How does an antibody grip a surface where acidic side chains sit among small hydrophobic ones and stretches of bare loop backbone? Covering the greasy parts also takes water away from their polar neighbours, which then need new partners. That is the problem posed by this site on the E2 component of 2-oxoglutarate dehydrogenase (dihydrolipoamide succinyltransferase) from Alicyclobacillaceae.

Target sequence: MDVKLPQLGDTVQECLVTSWLKQIGDSVTEGDGLLEVTTDKVTIEVPAEHSGILKEQFVKVGDRVLTDQLIARIESLI

Starting antibody Fv: VH: QVQLVESGGGLVKPGGSLRLSCAASGFTFSNYYMTWIRQAPGQGLEWVSYIYTGGGSTYYADSVKGRFTISRDNAKNSLFLQMNSLRVEDTAVYYCARRDLLQDLNVWGQGTTVTVSS VL: DIQMTQSPSSLSASVGDRVTITCRASQSNVTNLNWYQQKPGKAPKLLIYAASRLYSGVPSRFSGSGSGTDFTLTISSLQPEDFATYYCQQYSFSPPWTFGQGTRLEIK

Structure prediction before any mutation:
């Protein structure tokens, strides 16, 4: 399952990655905080939309990320 | 222009069913979370249901769990609420709203009225 | 679930008054709090997000403050168009997201 950055706010087109809340190999439950980002000095947790194992992180701390950009891949186990 | 328009409300007997629709326009629907919120006559706002951008995960208030089903069709820019086993206490104006992570419920529809009465 | 309790339930005020409405969370970890305005027969409109951020197009006489359990909406100089019902709402990345019961602001 590909994870893309959802819309953060009406006029927000990009954000800065400040932290990963899950690491590659971690079990992820839908609703868990996956990624921490900042925009306009507000810190936002991006939730996982699917349960599974975090397989890939396509962005790193310090990266600028756009709305709808691919950020992660989660593999469903069952 | 950014717009949400609800439809499908009406009068129904207890135990009946209705399906609400919400048509979205003026924004990239598939990038937003969507929610249903209701307001009984003379009462406050109550969150009803929530759906993620891809439609894979859904959440419900305890008062409607097992009776209501939220769904979306991103190709048609549409949100739905299937309401089964309706009760008098489900009588309300039902709003759809789009949710983003920073501002939460920044755009609401005009609402559609559901009346559950014998 | 986080319960949100608004105070007062209603109040009367005159044009030009400073008005304060409070919202208390049942848990101390609420950082994402919105304020909405609703006029009769209309959908709610967002005023304040993230406790203190003014939504686009909202007059600067509206302000929000607070953290943890106690949050405040302030109208610095009440205008005729501000007579409405006001709701707070807590939100996080997962449900449930809960509303306060509302505060009716009426003309004196």
């Amino acid at each position: 399952m590909d994870v893309k950055l959802p819309q953060l706010g009406d006029t927000v087109q990009e954000c800065l990655v400040t932290s990963w809340l899950k690491q590659i190999g971690d079990s992820v439950t839908e609703g868990d905080g996956l990624l921490e980002v900042t925009t306009d000095k507000v810190t936002i947790e991006v939730p996982a939309e699917h349960s599974g194992i975090l397989k890939e992180q396509f962005v790193k701390v310090g990266d600028r990320v756009l709305t709808d950009q691919l950020i992660a891949r989660i593999e469903s186990l069952i | 222009q950014v717009q949400l328009v609800e439809s499908g409300g009406g009068l129904v007997k207890p135990g009946g069913s209705l399906r609400l629709s919400c048509a979205a326009s003026g924004f990239t629907f598939s990038n937003y979370y969507m929610t249903w919120i209701r307001q009984a006559p003379g009462q406050g706002l109550e969150w009803v249901s929530y759906i993620y951008t891809g439609g894979g995960s859904t959440y419900y208030a305890d008062s409607v769990k097992g009776r209501f089903t939220i769904s979306r069709d991103n190709a048609k820019n549409s949100l739905f609420l299937q309401m089964n086993s309706l009760r008098v206490e489900d009588t309300a104006v039902y709003y759809c709203a789009r949710r983003d992570l920073l501002q939460d419920l920044n755009v609401w529809g005009q609402g559609t009225t559901v009346t559950v009465s014998s | 679930d986080i319960q949100m309790t608004q105070s007062p339930s209603s109040l009367s005020a005159s044009v030009g008054d400073r008005v304060t409405i409070t919202c208390r969370a049942s848990q101390s970890n609420v950082t994402n709090l919105n304020w909405y305005q609703q006029k009769p027969g209309k959908a709610p409109k967002l005023l304040i997000y993230a406790a203190s951020r003014l939504y686009s197009g909202v007059p600067s006489r509206f302000s929000g403050s607070g953290s943890g359990t106690d949050f405040t909406l302030t109208i610095s100089s009440l205008q005729p168009e501000d007579f409405a019902t006001y709701y707070c709402q807590q939100y996080s990345f997962s449900p449930p997201w809960t509303f306060g019961q509302g505060t009716r602001l009426e003309i004196k």

HC and LC mark the binder's heavy and light chains, each numbered sequentially rather than by an antibody scheme. All structures and outcomes here come from a prediction model, not from measurement, and real binding may differ. Each variant is made from and compared with the current lead, initially the starting design.

## Variant 1: Aromatics and arginines

Q: What happens when HC Y32W, HC Y33F, HC R98Y and LC R53Y are combined?

A: The set is predicted to be strongly deleterious. In the current lead, HC Y32 and Y33 rest against target Q7 and P6, HC R98 forms a salt bridge with target D10, and LC R53 touches target V42 and hydrogen-bonds to the D40 backbone. The variant has no reliable bound structure. Removing positive charges beside an acidic surface is a plausible cost, but no swap can be singled out.

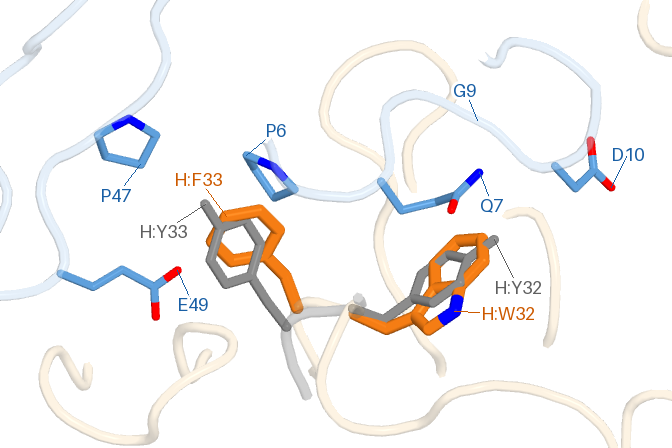
HC Y33F and Y32W near target P6, Q7 and E49, with old side chains gray, new ones orange and target residues blue. Each close-up shows one of several predicted models, with close polar atoms joined by dashes; the text goes by what most predictions agree on, which may be fewer bonds.

## Variant 2: A hydroxyl in CDR-H2

Q: What does HC G54S do?

A: It is predicted to be neutral and is not kept. Serine preserves glycine's backbone hydrogen bond to target E49 and adds side-chain bonds to E49 and H50. These may only repay the cost of shedding water.

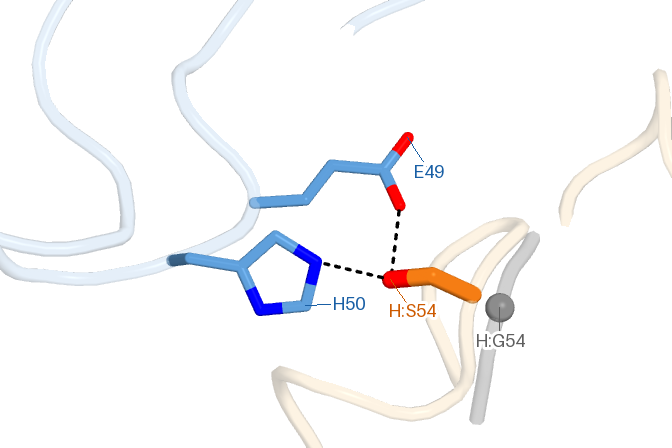
HC G54S beside target E49 and H50.

## Variant 3: An amide at HC 33

Q: How does HC Y33N fare in CDR-H1?

A: It comes out far behind in the prediction. The tyrosine lies against target P6, whereas the asparagine variant cannot be placed with confidence. Aromatic rings pair well with proline, and a short amide probably cannot supply that surface.

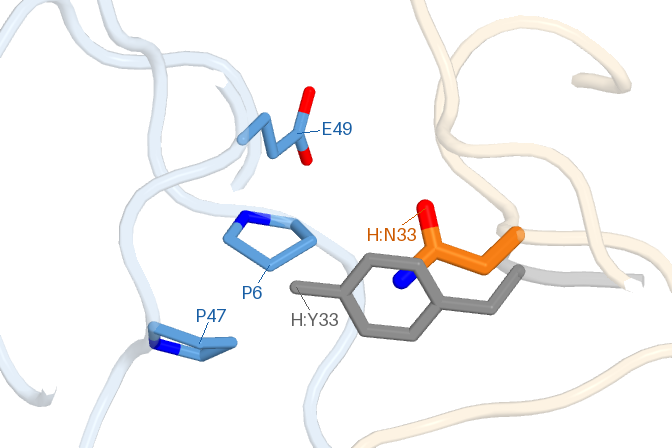
HC Y33N with target P6, P47 and E49.

## Variant 4: A charge at HC 33

Q: And HC Y33R?

A: This variant performs about the same in silico, so tyrosine stays. Arginine exchanges the target P6 contact for a salt bridge with E49, and HC Q103 gains contacts with target L8, G9 and T11. Meanwhile, hydrogen bonds disappear from HC N31 to target Q7, and from HC G54 and S57 to target E49. Gains and losses appear to cancel.

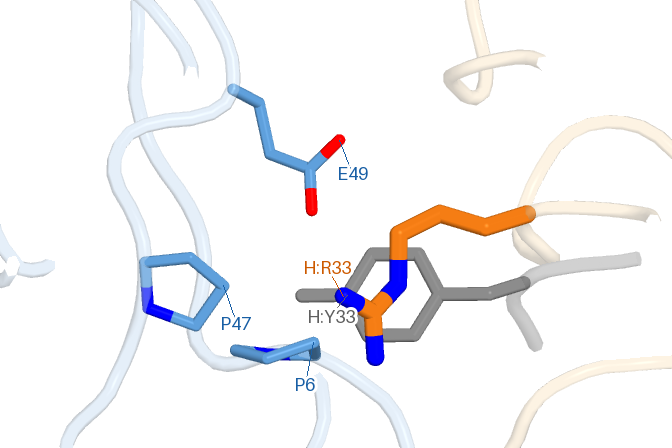
HC Y33R with target P6, P47 and E49.

## Variant 5: An isomer in CDR-H3

Q: Does HC L102I make a difference?

A: The prediction is essentially unchanged, and leucine remains. Both residues make a backbone hydrogen bond with target L8 and nestle against G9, V42 and I44. Isoleucine also leans on target L8, but either branched shape seems to fit.

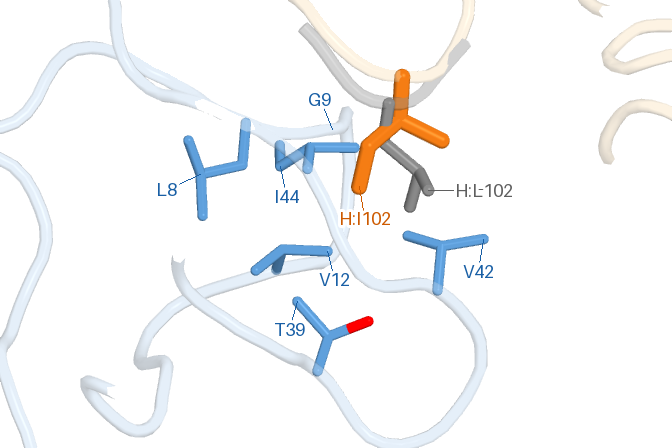
HC L102I among target L8, G9, V42 and I44.

## Variant 6: Leucine at HC 31

Q: What is the effect of HC N31L in CDR-H1?

A: The variant is expected to be a stronger binder and becomes the current lead. The backbone hydrogen bond to target Q7 persists, while the side chain shifts from target T67 to D68. Leucine may be cheaper to bury than an amide, though contact with an aspartate does not readily explain the gain.

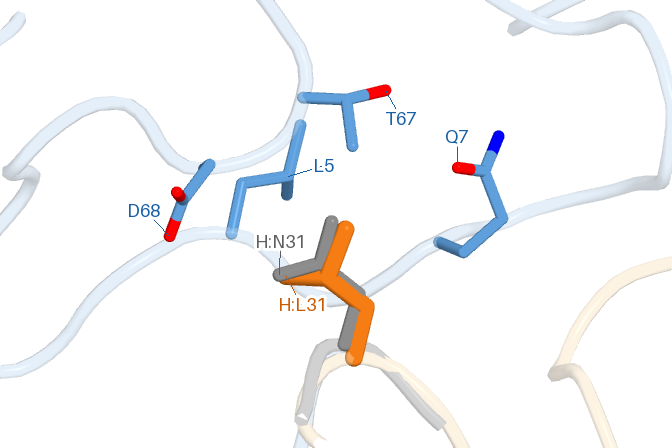
HC N31L near target Q7, T67 and D68.

## Variant 7: Histidine at HC 33

Q: How does HC Y33H compare?

A: It underperforms in silico. Histidine leaves target P6 and hydrogen-bonds to E49. New contacts elsewhere, including HC L101 against target P6, do not make up the difference. With arginine tolerated and asparagine very costly, this position may need a large side chain with some reach.

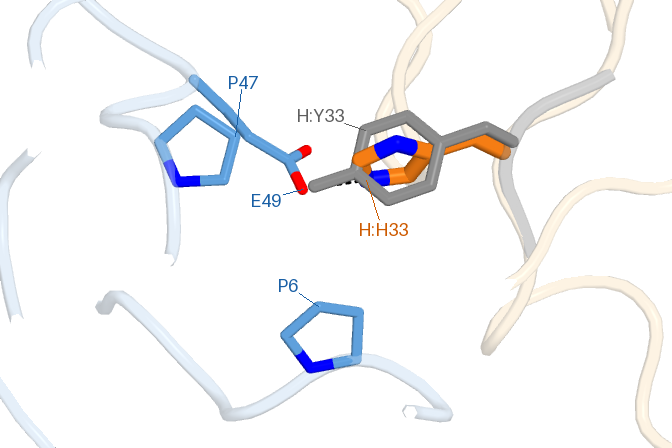
HC Y33H with target P6, P47 and E49.

## Variant 8: Methionine at HC 31

Q: What follows from HC L31M?

A: The variant is predicted to bind more weakly. Methionine retains leucine's contacts with target Q7 and D68 and also reaches P6 and T67, so the contacts do not explain the loss. Holding a flexible side chain still may be part of the price.

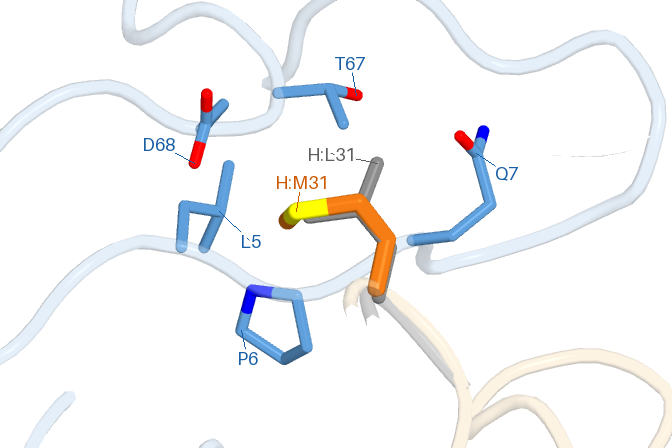
HC L31M near target P6, Q7, T67 and D68.

## Variant 9: Nonpolar swaps in both chains

Q: What about HC T53V and L102P together with LC A50V and Y55F?

A: A much weaker binder is expected, and no dependable pose emerges. The swaps remove the hydroxyls through which HC T53 and LC Y55 bond to target E49 and D10. Proline also lacks an amide hydrogen, which could break the backbone pairing of HC 102 with target L8. LC A50 only grazes target V42 in the current lead. The individual effects cannot be separated.

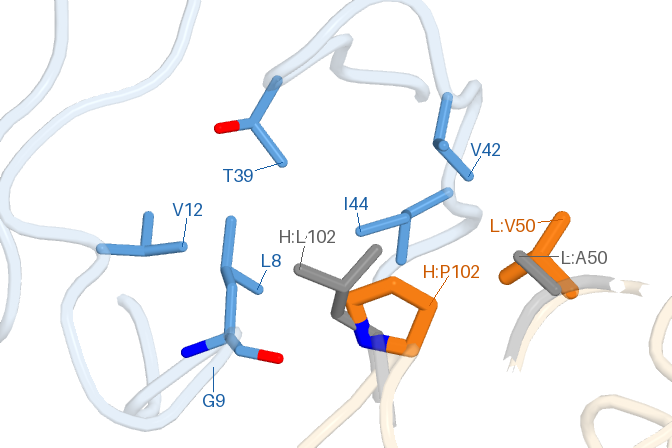
HC L102P and LC A50V, overlaid on the earlier design's pose, near target L8, V42 and I44.

## Variant 10: Redistributing bulk

Q: How do HC S57Y, HC Y59A, HC L101S and LC F93S perform as a group?

A: They fall far behind in the prediction, leaving the binding mode uncertain. In the current lead, HC L101 covers target L8, I44, V46 and P47, and HC S57 hydrogen-bonds to target E30 and the E49 backbone. HC Y59 and LC F93 make little steady contact, so the swaps at HC 101 and 57 are the likelier causes, although neither is isolated.

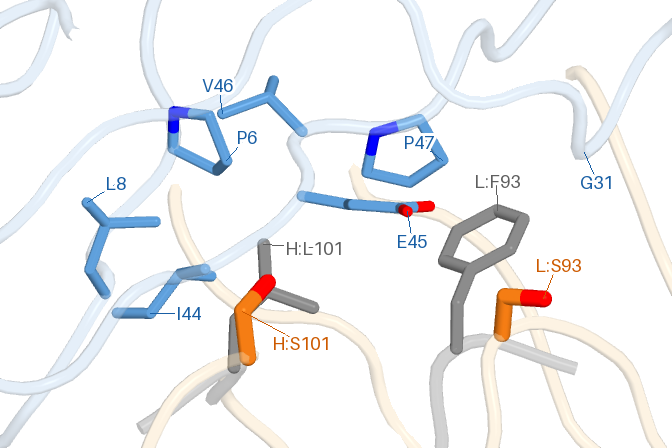
HC L101S and LC F93S with target L8, I44, E45, V46 and P47.

## Variant 11: Lysine at HC 101

Q: What does HC L101K do in CDR-H3?

A: It is predicted to be highly deleterious. Lysine keeps the backbone bond with target L8 and still touches L8 and I44, but loses V46 and P47. An unbranched chain with a charged tip is probably a poor match for this hydrophobic patch.

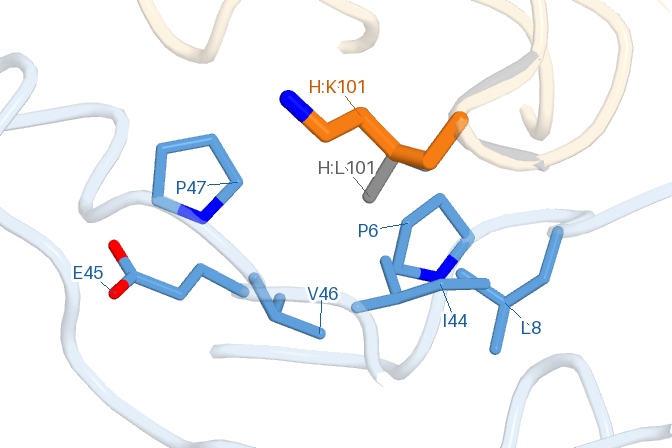
HC L101K against target L8, I44, V46 and P47.

## Variant 12: Threonine at HC 100

Q: One position along, how does HC D100T fare?

A: It outperforms in silico and is carried forward. The aspartate touches target L8 and G9 but sits close to the like-charged D10. Threonine keeps that packing, extends it to target Q7 and hydrogen-bonds to the L8 backbone, while HC Y52 gains contact with target P47. Relief of repulsion and a closer fit probably both contribute.

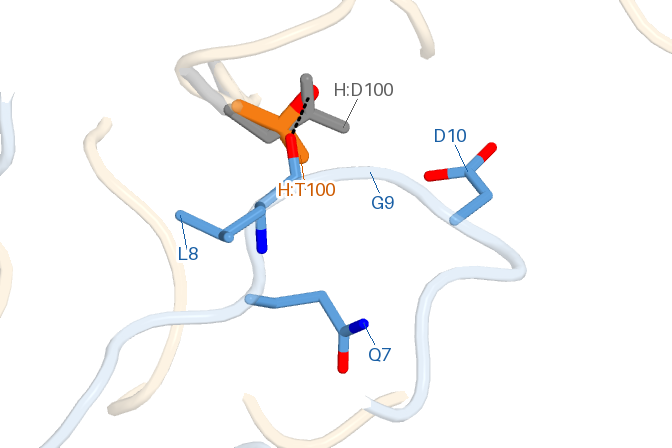
HC D100T beside target Q7, L8, G9 and D10.

## Variant 13: Glutamine at HC 101

Q: What is the result of HC L101Q?

A: Binding is predicted to be far weaker. Glutamine still touches target L8 and I44 but gives up V46, P47 and the backbone bond with L8. A new hydrogen bond to the target E45 backbone, plus contact between LC F93 and that residue, does not compensate. Since uncharged glutamine suffers as lysine does, the position seems to need a nonpolar side chain.

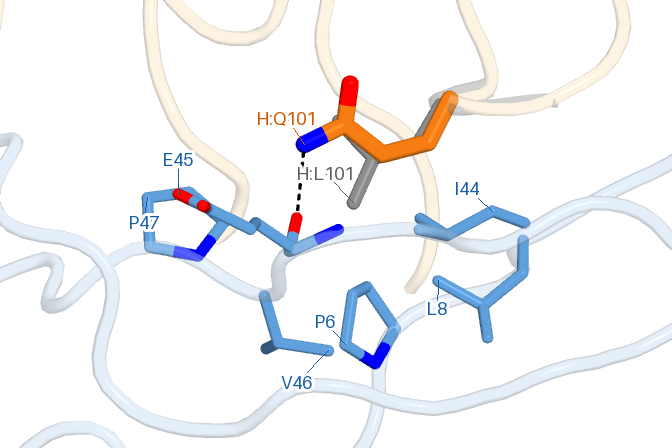
HC L101Q with target L8, I44, E45, V46 and P47.

## Variant 14: Across the heavy-chain loops

Q: What happens with HC L31F, T53A, S57N and L102F?

A: The combination underperforms by a wide margin in silico and yields no trustworthy complex. Alanine removes the HC T53 hydroxyl that bonds to target E49, and asparagine may disturb the HC S57 link to target E30. The phenylalanines could crowd the places where leucines meet target D68, V42 and I44. Any of these might be responsible.

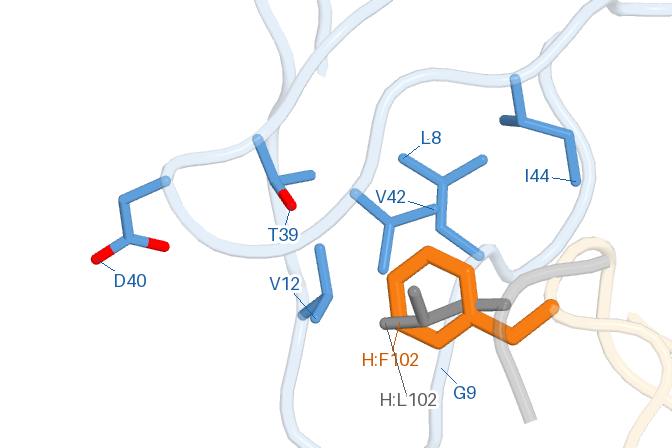
HC L102F among target L8, G9, V42 and I44.

## Variant 15: CDR-H1, CDR-H2 and CDR-L3

Q: How do HC L31T and G54S fare alongside LC F93L and S94T?

A: The variant comes out ahead in the prediction and becomes the current lead. HC T31 keeps the target Q7 and D68 contacts and adds T67, while HC S54 again bonds to target E49 and H50. LC L93 settles against target E45 and P47, and LC T94 against target G31, where their predecessors have no stable contact. HC L101 loses its packing against target L8. The wider light-chain footprint may explain the gain, especially as HC G54S alone is neutral in an earlier background, but the credit belongs to the set.

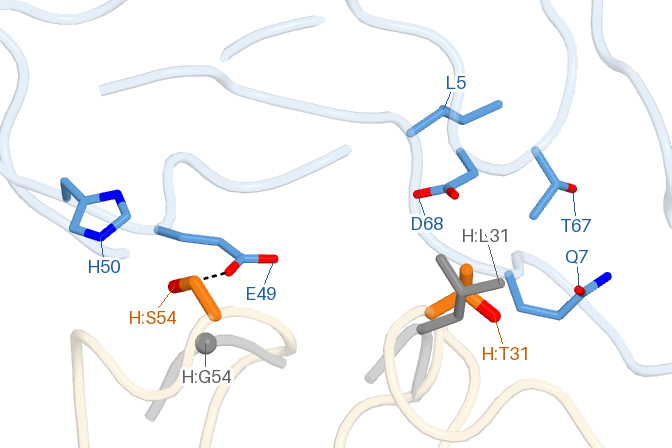
HC L31T and G54S with target Q7, E49, H50, T67 and D68.

## What this target wants

The best design is variant 15, which differs from the start by HC N31T, G54S and D100T and LC F93L and S94T. It has a confidently modelled interface and is predicted to bind much more tightly than the starting design.

Final sequence: VH: QVQLVESGGGLVKPGGSLRLSCAASGFTFSTYYMTWIRQAPGQGLEWVSYIYTSGGSTYYADSVKGRFTISRDNAKNSLFLQMNSLRVEDTAVYYCARRTLLQDLNVWGQGTTVTVSS VL: DIQMTQSPSSLSASVGDRVTITCRASQSNVTNLNWYQQKPGKAPKLLIYAASRLYSGVPSRFSGSGSGTDFTLTISSLQPEDFATYYCQQYSLTPPWTFGQGTRLEIK

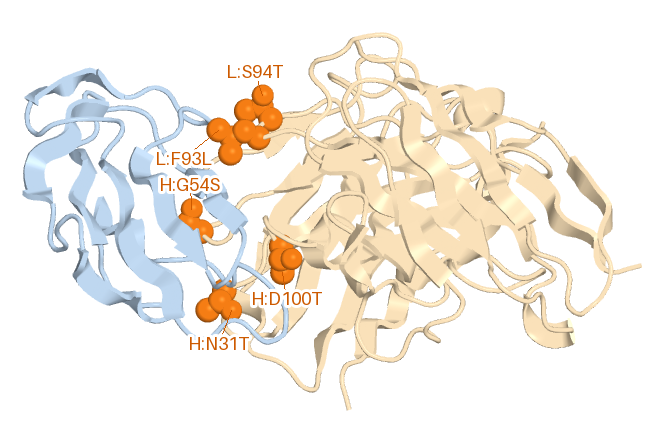
The final complex, with the target pale blue, the binder pale orange and side chains that differ from the start as orange spheres.

The predictions favor a CDR-H3 that pairs its backbone with target L8 and lays branched hydrophobic side chains over target V42, I44, V46 and P47. That means leucine at HC 101, and leucine or isoleucine at HC 102. Next door, at HC 100, they prefer uncharged threonine to aspartate.

Around this core, the favored designs give the acidic residues polar partners. HC R98, HC N106 and LC Y55 meet target D10, while small hydroxyl side chains at HC 53 and 57 meet target E49 and E30. HC 33 does best with a large residue, either tyrosine against target P6 or arginine reaching E49. Leucine suits HC 31, and threonine works there as part of the set that brings CDR-L3 onto the target.

The predictions argue against polar or charged residues at HC 101, smaller polar ones at HC 33, methionine at HC 31 and negative charge beside target D10. They also disfavor the combinations here that replace several established polar or core contacts at once. Added contacts alone are an unreliable guide, since some come with no predicted gain and others with a loss.